# Mutations in a minibinder against a DUF86 domain-containing protein

The target is a DUF86 domain-containing protein from Bacteroidales.

Target sequence: MQSISKADILDMLLFVEERIALTIERCSGIVSVNDFLYSPDKVDIFDATCMRLQTIGEAVKNIDNLTHHDLLAGYSDVPWKSIIGLRNIISHEYLSIDPAEIFRIVKIHLPQLHSVILKIKDDVDAGSVQDLL

Starting binder, the first reference: DMTKYEKFIAFLEDMVAHADDDPELQEDSREYLERIRSGEIDAEQAKYEFLISGGYGFQFLEFLRRLKAQ

Here is the predicted structure of the unmutated complex.
Amino acid sequence: MQSISKADILDMLLFVEERIALTIERCSGIVSVNDFLYSPDKVDIFDATCMRLQTIGEAVKNIDNLTHHDLLAGYSDVPWKSIIGLRNIISHEYLSIDPAEIFRIVKIHLPQLHSVILKIKDDVDAGSVQDLL
Amino acid sequence: DMTKYEKFIAFLEDMVAHADDDPELQEDSREYLERIRSGEIDAEQAKYEFLISGGYGFQFLEFLRRLKAQ
Repeated sequence: MQSISKADILDMLLFVEERIALTIERCSGIVSVNDFLYSPDKVDIFDATCMRLQTIGEAVKNIDNLTHHDLLAGYSDVPWKSIIGLRNIISHEYLSIDPAEIFRIVKIHLPQLHSVILKIKDDVDAGSVQDLL
Repeated sequence: DMTKYEKFIAFLEDMVAHADDDPELQEDSREYLERIRSGEIDAEQAKYEFLISGGYGFQFLEFLRRLKAQ
């Protein structure tokens, strides 16, 4: 695929935005790392959170590949390598996932990423980064 | 009209020629040009490594802006 339409990129950005927002909302009752660890219904939240983080990373990777690294390069203050790396969070090492790292990602890093994804979506929609697609 | 590949190559060449004030960028650019030209790495992978992993996206966008002004 040589290029991707504005509409297709907007759909992918919306998907990422919605997955981030859902993850933040579903973790709104998680106020400490121990909340992930010690309740059966909260363990389900932890598992779902890990799956959602992987999905977010994969979708960001797909956006980056389809825009040939031009779009995300335009927002260079964001640690895109780390975000794309989320796609490997549930790997052969699932049992060794550190709940404190997941907590930090959800509570600190996801709100920051959400703001940037919204900014990128607005810029694409407005046509101001059309050359980067 | 330059392709996206050609623009990235031109960017690396420009950094090698003109980034004397940022010797790390200049040397990284030289290294990646050599790896692309030898066939060790393809240009899309190099672009990911340079811009997304290496954080040189701002410099690339400034180059693109200069290129458009020509």

All structures and outcomes here are a model's predictions, unverified by measurement.

## Y48→H

Problem: Y48, in the binder's third helix, rests against target H69. What does Y48→H do to predicted binding?

Solution: It weakens predicted binding, and the model cannot place the mutant reliably. The smaller histidine ring may cover H69 less well. The starting design remains the reference.

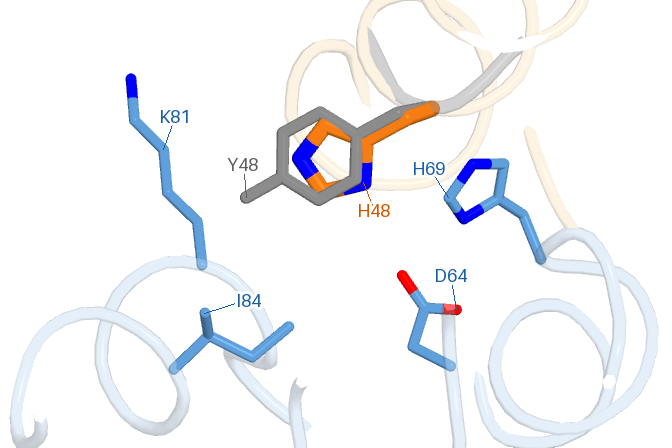
Y48→H overlaid on the reference pose, with the old side chain gray, the new one orange, and target D64, H69, K81 and I84 blue. In every panel, a dashed line is a polar contact in that particular model; some don't hold up in repeat predictions, and the text doesn't count them.

## Y48→E and L61→F

Problem: Binder Y48 touches target H69, while L61, in the binder's fourth helix, meets target G74 and L132. What do Y48→E and L61→F do to computed affinity?

Solution: They lower computed affinity, and no dependable binding arrangement emerges. Glutamate trades a ring for a charge and phenylalanine adds bulk, so either could be responsible.

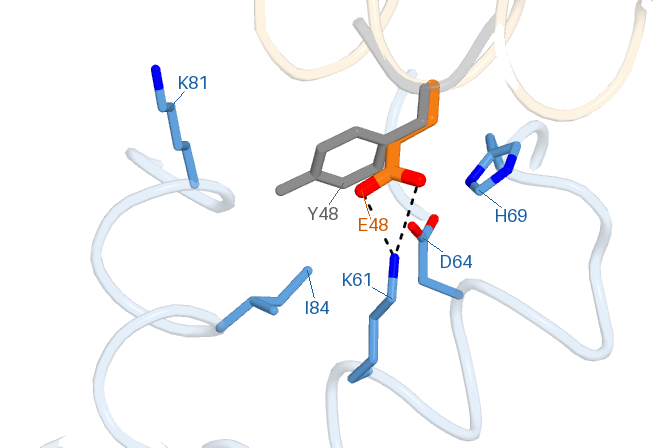
Y48→E with target K61, D64, H69, K81 and I84.

## K4→R and K47→E

Problem: Binder K4 (first helix) and K47 (third helix) both form salt bridges with target D70. K4 also leans on target H68, while K47 hydrogen-bonds to that residue's backbone and touches target H69. Is the mutant with K4→R and K47→E predicted to be stronger or weaker than the reference?

Solution: It is predicted to be weaker, and its placement is uncertain. Arginine keeps its position positive, whereas glutamate plausibly repels D70, though neither mutation is tested alone.

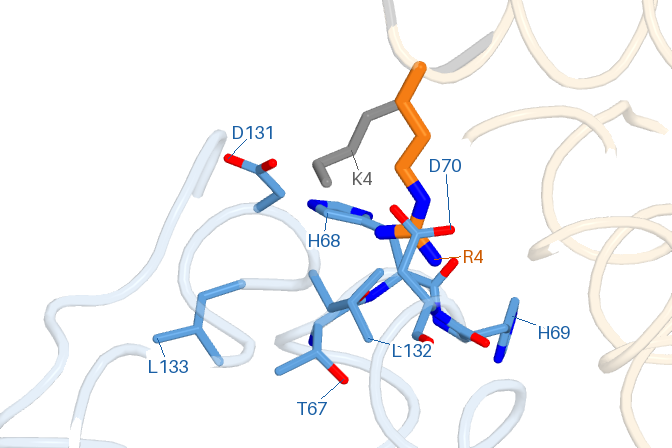
K4→R overlaid on the reference pose, near target H68, H69 and D70.

## K68→Y

Problem: K68, in the binder's fourth helix, makes a salt bridge with target D131. Is the K68→Y mutant expected to bind more tightly than the reference?

Solution: No; modelled binding is weaker, with no trustworthy complex to inspect. Neutral tyrosine cannot form a salt bridge, which probably explains the loss.

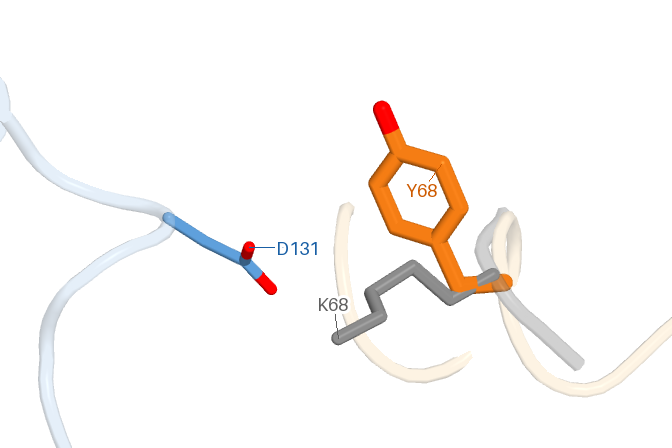
K68→Y overlaid on the reference pose, beside target D131.

## L61→M

Problem: Binder L61 lies against target G74 and L132. Does L61→M make the modelled association less stable?

Solution: No, the predicted association becomes far more stable. M61 keeps both contacts and also reaches target A73. Unbranched, flexible methionine probably follows this nonpolar surface better than leucine does. This mutant becomes the reference.

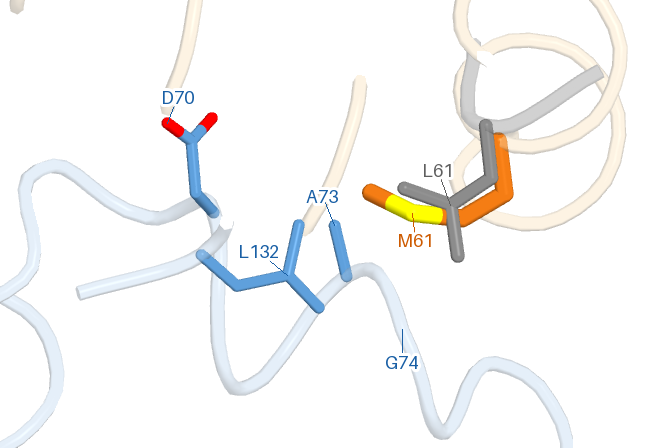
L61→M with target D70, A73, G74 and L132.

## Y48→E

Problem: In the new reference, binder Y48 still sits against target H69. What does Y48→E alone do to predicted binding?

Solution: It greatly weakens predicted binding, leaving no reliable fit. Glutamate lacks tyrosine's broad ring, and its charge may be unwelcome near target D64.

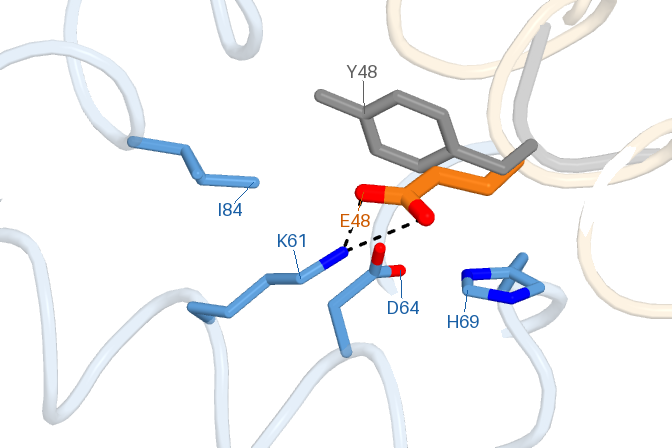
Y48→E with target K61, D64, H69 and I84.

## K4→E and K68→H

Problem: Binder K4 touches target H68 and pairs with target D70, while binder K68 pairs with target D131. What do K4→E and K68→H do to computed affinity?

Solution: They lower computed affinity sharply, and the binder's position becomes uncertain. One positive charge is reversed and the other mostly removed, so both aspartates probably lose a partner. Each mutation's share is unknown.

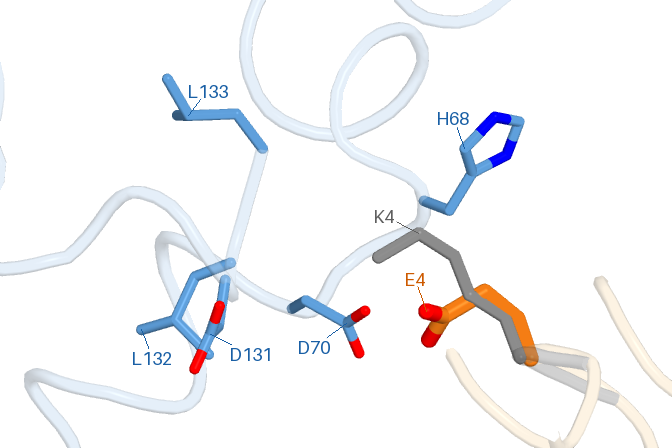
K4→E overlaid on the reference pose, near target H68, D70 and D131.

## E44→Y and M61→S

Problem: E44, in the binder's third helix, hydrogen-bonds to target H68 and presses against both H68 and H69. Binder M61 covers target A73, G74 and L132. Do E44→Y and M61→S give a stronger or a weaker predicted binder?

Solution: A far weaker one is predicted, with no convincing placement. Tyrosine may be too bulky to keep the hydrogen bond, and serine too small and polar to cover the patch. The two effects cannot be separated here.

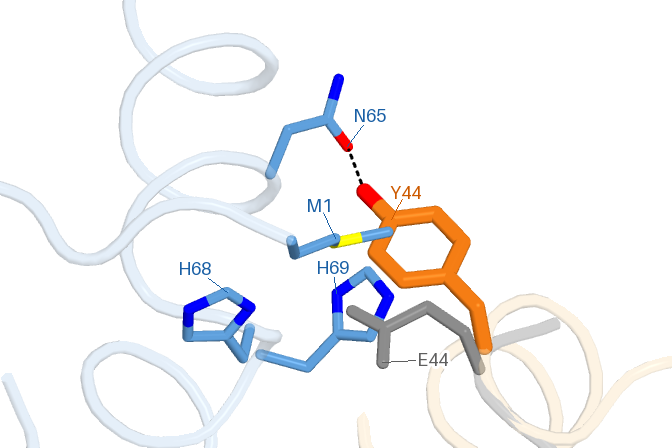
E44→Y with target M1, N65, H68 and H69.

## K4→A and F60→Y

Problem: Binder K4 engages target H68 and D70, while F60, in the binder's fourth helix, only grazes D70. With K4→A and F60→Y, is the mutant expected to bind more tightly than the reference?

Solution: No; predicted binding is weaker. Y60 gains a hydrogen bond to D70, but A4 scarcely reaches D70 and leaves H68 uncovered. Binder M61 also loses its contact with target L132. The lost salt bridge and packing may outweigh the new bond.

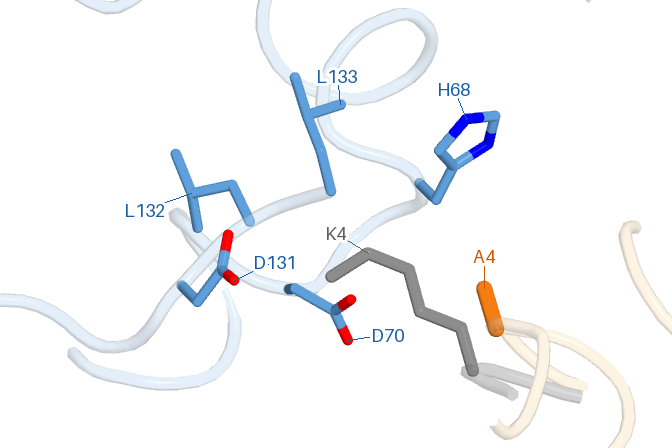
K4→A with target H68, D70 and L132.

## S53→E and F60→Y

Problem: S53, in the binder's third helix, just brushes target K81, as binder F60 does target D70. Do S53→E and F60→Y make the modelled association less stable?

Solution: No, it is predicted to become more stable. E53 lies against K81, Y60 still only skims D70, and binder Y48 gains contact with target K61. Glutamate's reach and negative charge may suit K81, although no salt bridge appears and neither mutation can take sole credit. Both enter the reference.

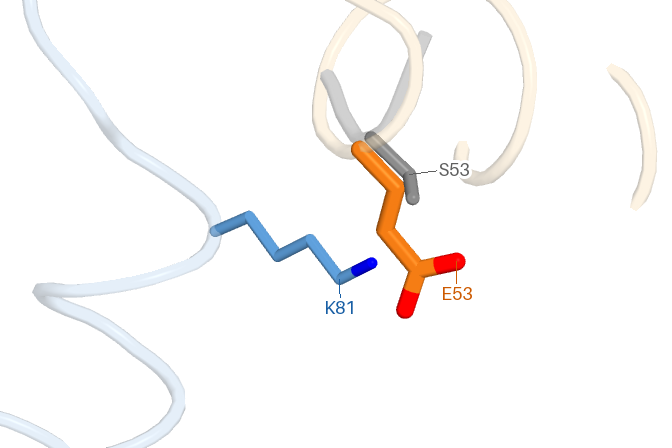
S53→E beside target K81.

## K4→I

Problem: Binder K4 retains its contact with target H68 and its salt bridge to target D70. What does K4→I do to predicted binding?

Solution: It weakens binding in the model. I4 touches target H68 and M1, but the salt bridge is gone. The added nonpolar contact apparently does not repay the lost charge pair.

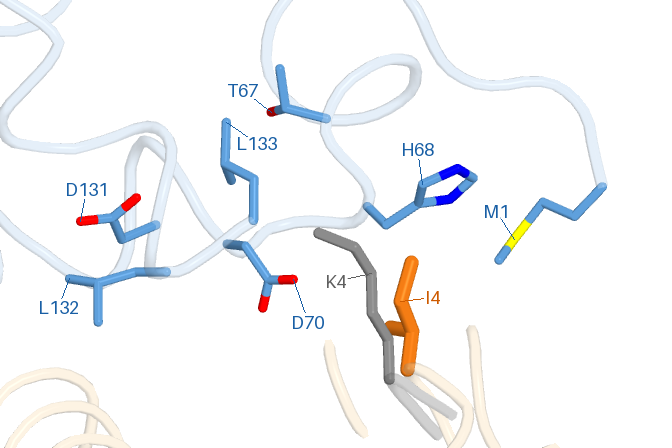
K4→I with target M1, H68 and D70.

## E53→Y

Problem: Binder E53 rests against target K81. What does E53→Y do to computed affinity?

Solution: It lowers computed affinity greatly. Y53 still lies against K81, so contacts alone do not explain the drop. One possibility is that glutamate provides an electrostatic attraction that tyrosine lacks.

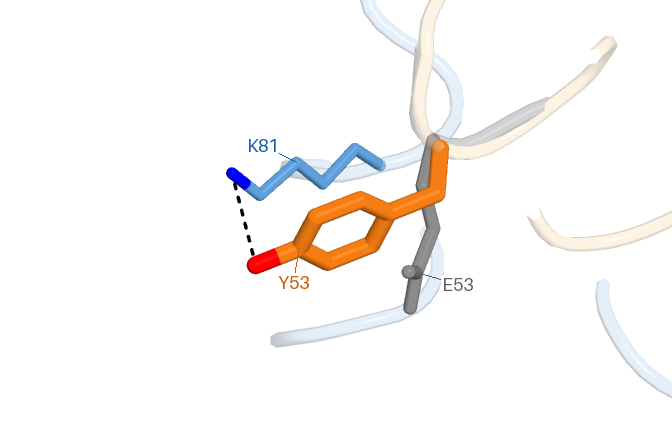
E53→Y beside target K81.

## K47→N and L51→S

Problem: Binder K47 engages the target's H68 backbone, H69 and D70. One helical turn along, binder L51 touches target A73. Is the mutant with K47→N and L51→S predicted to be stronger or weaker than the reference?

Solution: It is predicted to be far weaker, and the model settles on no clear complex. Asparagine lacks lysine's reach and charge, and serine lacks leucine's nonpolar bulk. Either loss, or both, could matter.

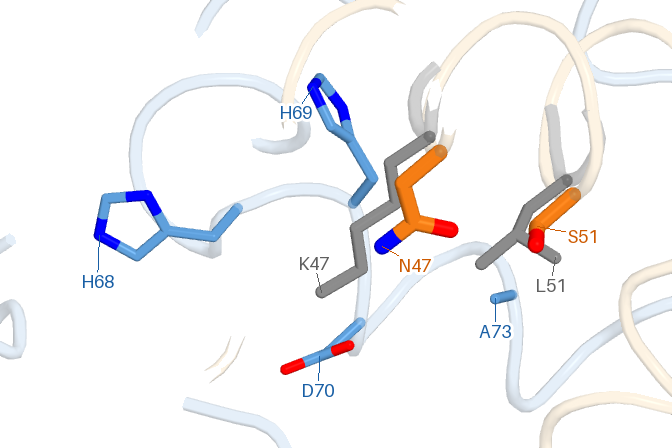
K47→N and L51→S overlaid on the reference pose, near target H68, H69, D70 and A73.

## Y5→F and I52→A

Problem: Y5, in the binder's first helix, has no lasting target contact. I52, in its third, nestles among target D64, H69, L72 and A73. Are Y5→F and I52→A expected to tighten binding?

Solution: No; predicted binding is much weaker, and the mutant cannot be positioned with confidence. Alanine probably leaves a hollow where isoleucine sat, though a contribution from Y5→F cannot be excluded.

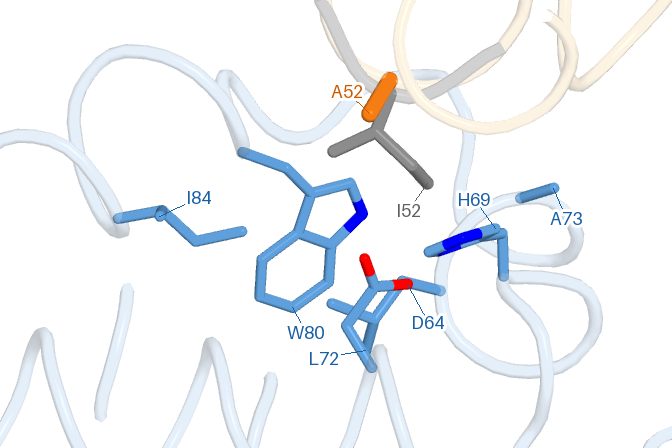
I52→A overlaid on the reference pose, among target D64, H69, L72, A73 and W80.

## Y60→M

Problem: Binder Y60 makes only glancing contact with target D70. Does Y60→M make the modelled association less stable?

Solution: Yes, the predicted association becomes far less stable. M60 makes no consistent target contact, and target H68 loses packing with binder K4 while gaining it with binder E44. The aromatic ring may help hold neighbouring side chains in position.

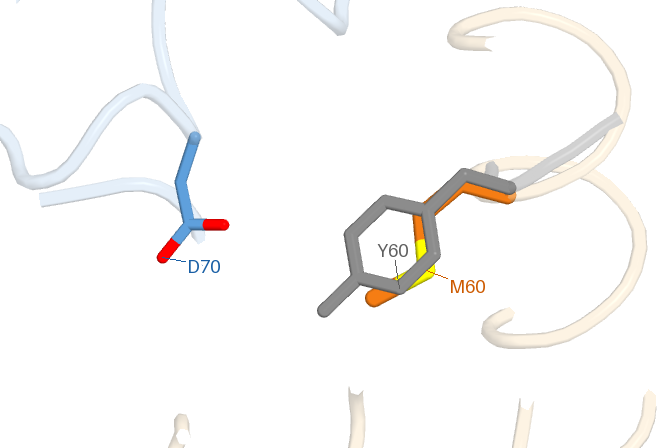
Y60→M near target D70.

## Y48→W

Problem: Binder Y48 now lies against target K61 and H69. What does Y48→W do to predicted binding?

Solution: It severely weakens predicted binding. W48 keeps H69 but exchanges K61 for target I84, and binder I52 loses contact with target D64. Since histidine and glutamate also fare worse, the site seems to prefer tyrosine's particular size and shape.

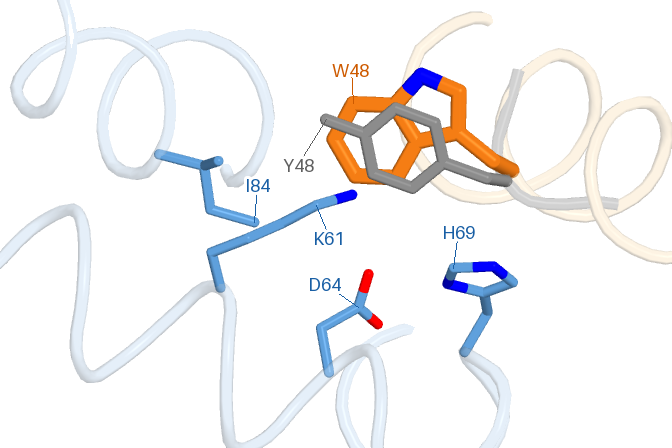
Y48→W with target K61, D64, H69 and I84.

## Y5→V

Problem: Binder Y5 has no persistent partner on the target. What does Y5→V do to computed affinity?

Solution: It raises computed affinity. V5 has no regular partner either, so the contacts offer no explanation. Valine might alter how the first helix, which carries binder K4, sits in the fold. This mutant becomes the reference.

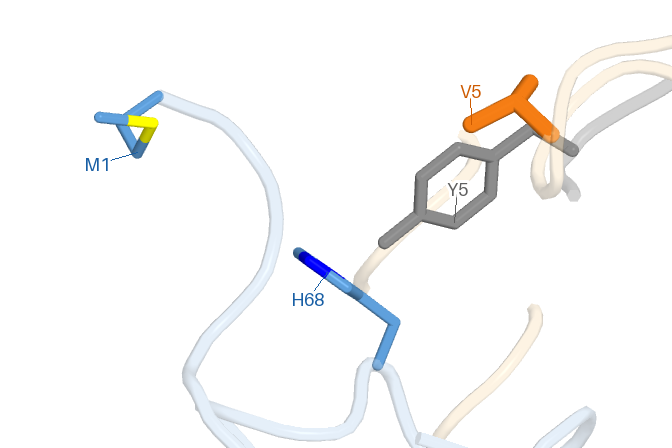
Y5→V with target M1 and H68.

## K47→F

Problem: Binder K47 hydrogen-bonds to the backbone of target H68, touches target H69 and forms a salt bridge with target D70. Is the K47→F mutant predicted to be stronger or weaker than the reference?

Solution: It is predicted to be far weaker, with no well-defined position on the target. Phenylalanine's side chain can supply neither the hydrogen bond nor the salt bridge, which is the likely cause.

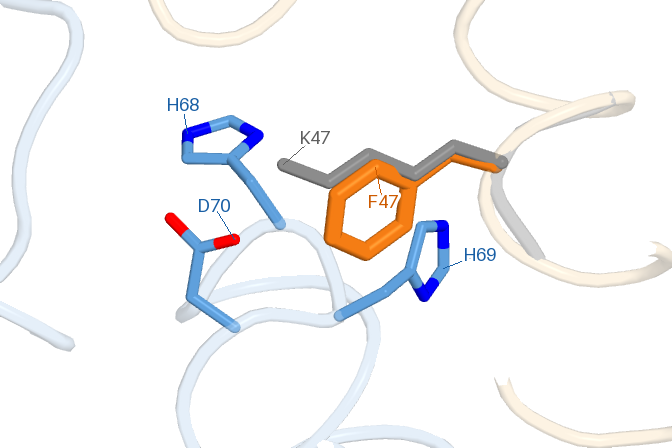
K47→F overlaid on the reference pose, near target H68, H69 and D70.

## What this target wants from a binder

The best design overall carries Y5→V, S53→E, F60→Y and L61→M. It is predicted to bind far better than the starting design, through a confidently modelled interface.

Final sequence: DMTKVEKFIAFLEDMVAHADDDPELQEDSREYLERIRSGEIDAEQAKYEFLIEGGYGFQYMEFLRRLKAQ

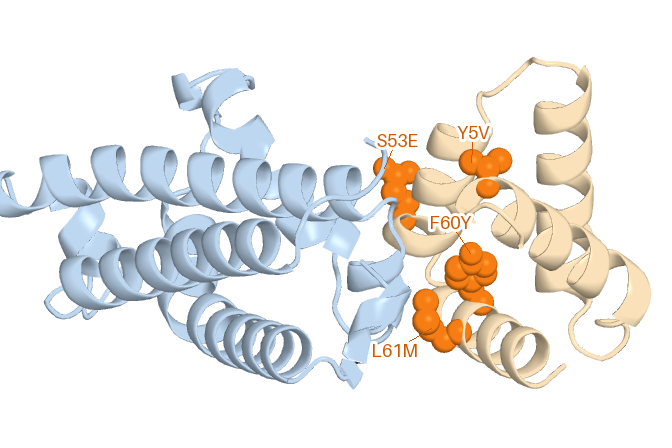
The final complex, with the target pale blue, the binder pale orange, and side chains that differ from the start as orange spheres.

The predictions favor lysines at binder positions 4 and 47, facing target D70, and at 68, facing target D131. Glutamate appears to suit position 53, beside target K81, and position 44, which hydrogen-bonds to target H68 and H69.

For packing, the model favors tyrosine at binder position 48, against target K61 and H69, and methionine at 61, across target A73, G74 and L132. Binder L51 and I52 supply nonpolar bulk around target A73, although they, like E44, are changed only in double mutants. Tyrosine is preferred to methionine at binder position 60, and valine to tyrosine at 5, despite little or no direct contact.

The predictions argue against removing or reversing the binder's interface charges, shrinking its nonpolar contact residues, or replacing its Y48 with a smaller ring, a larger ring or an acid.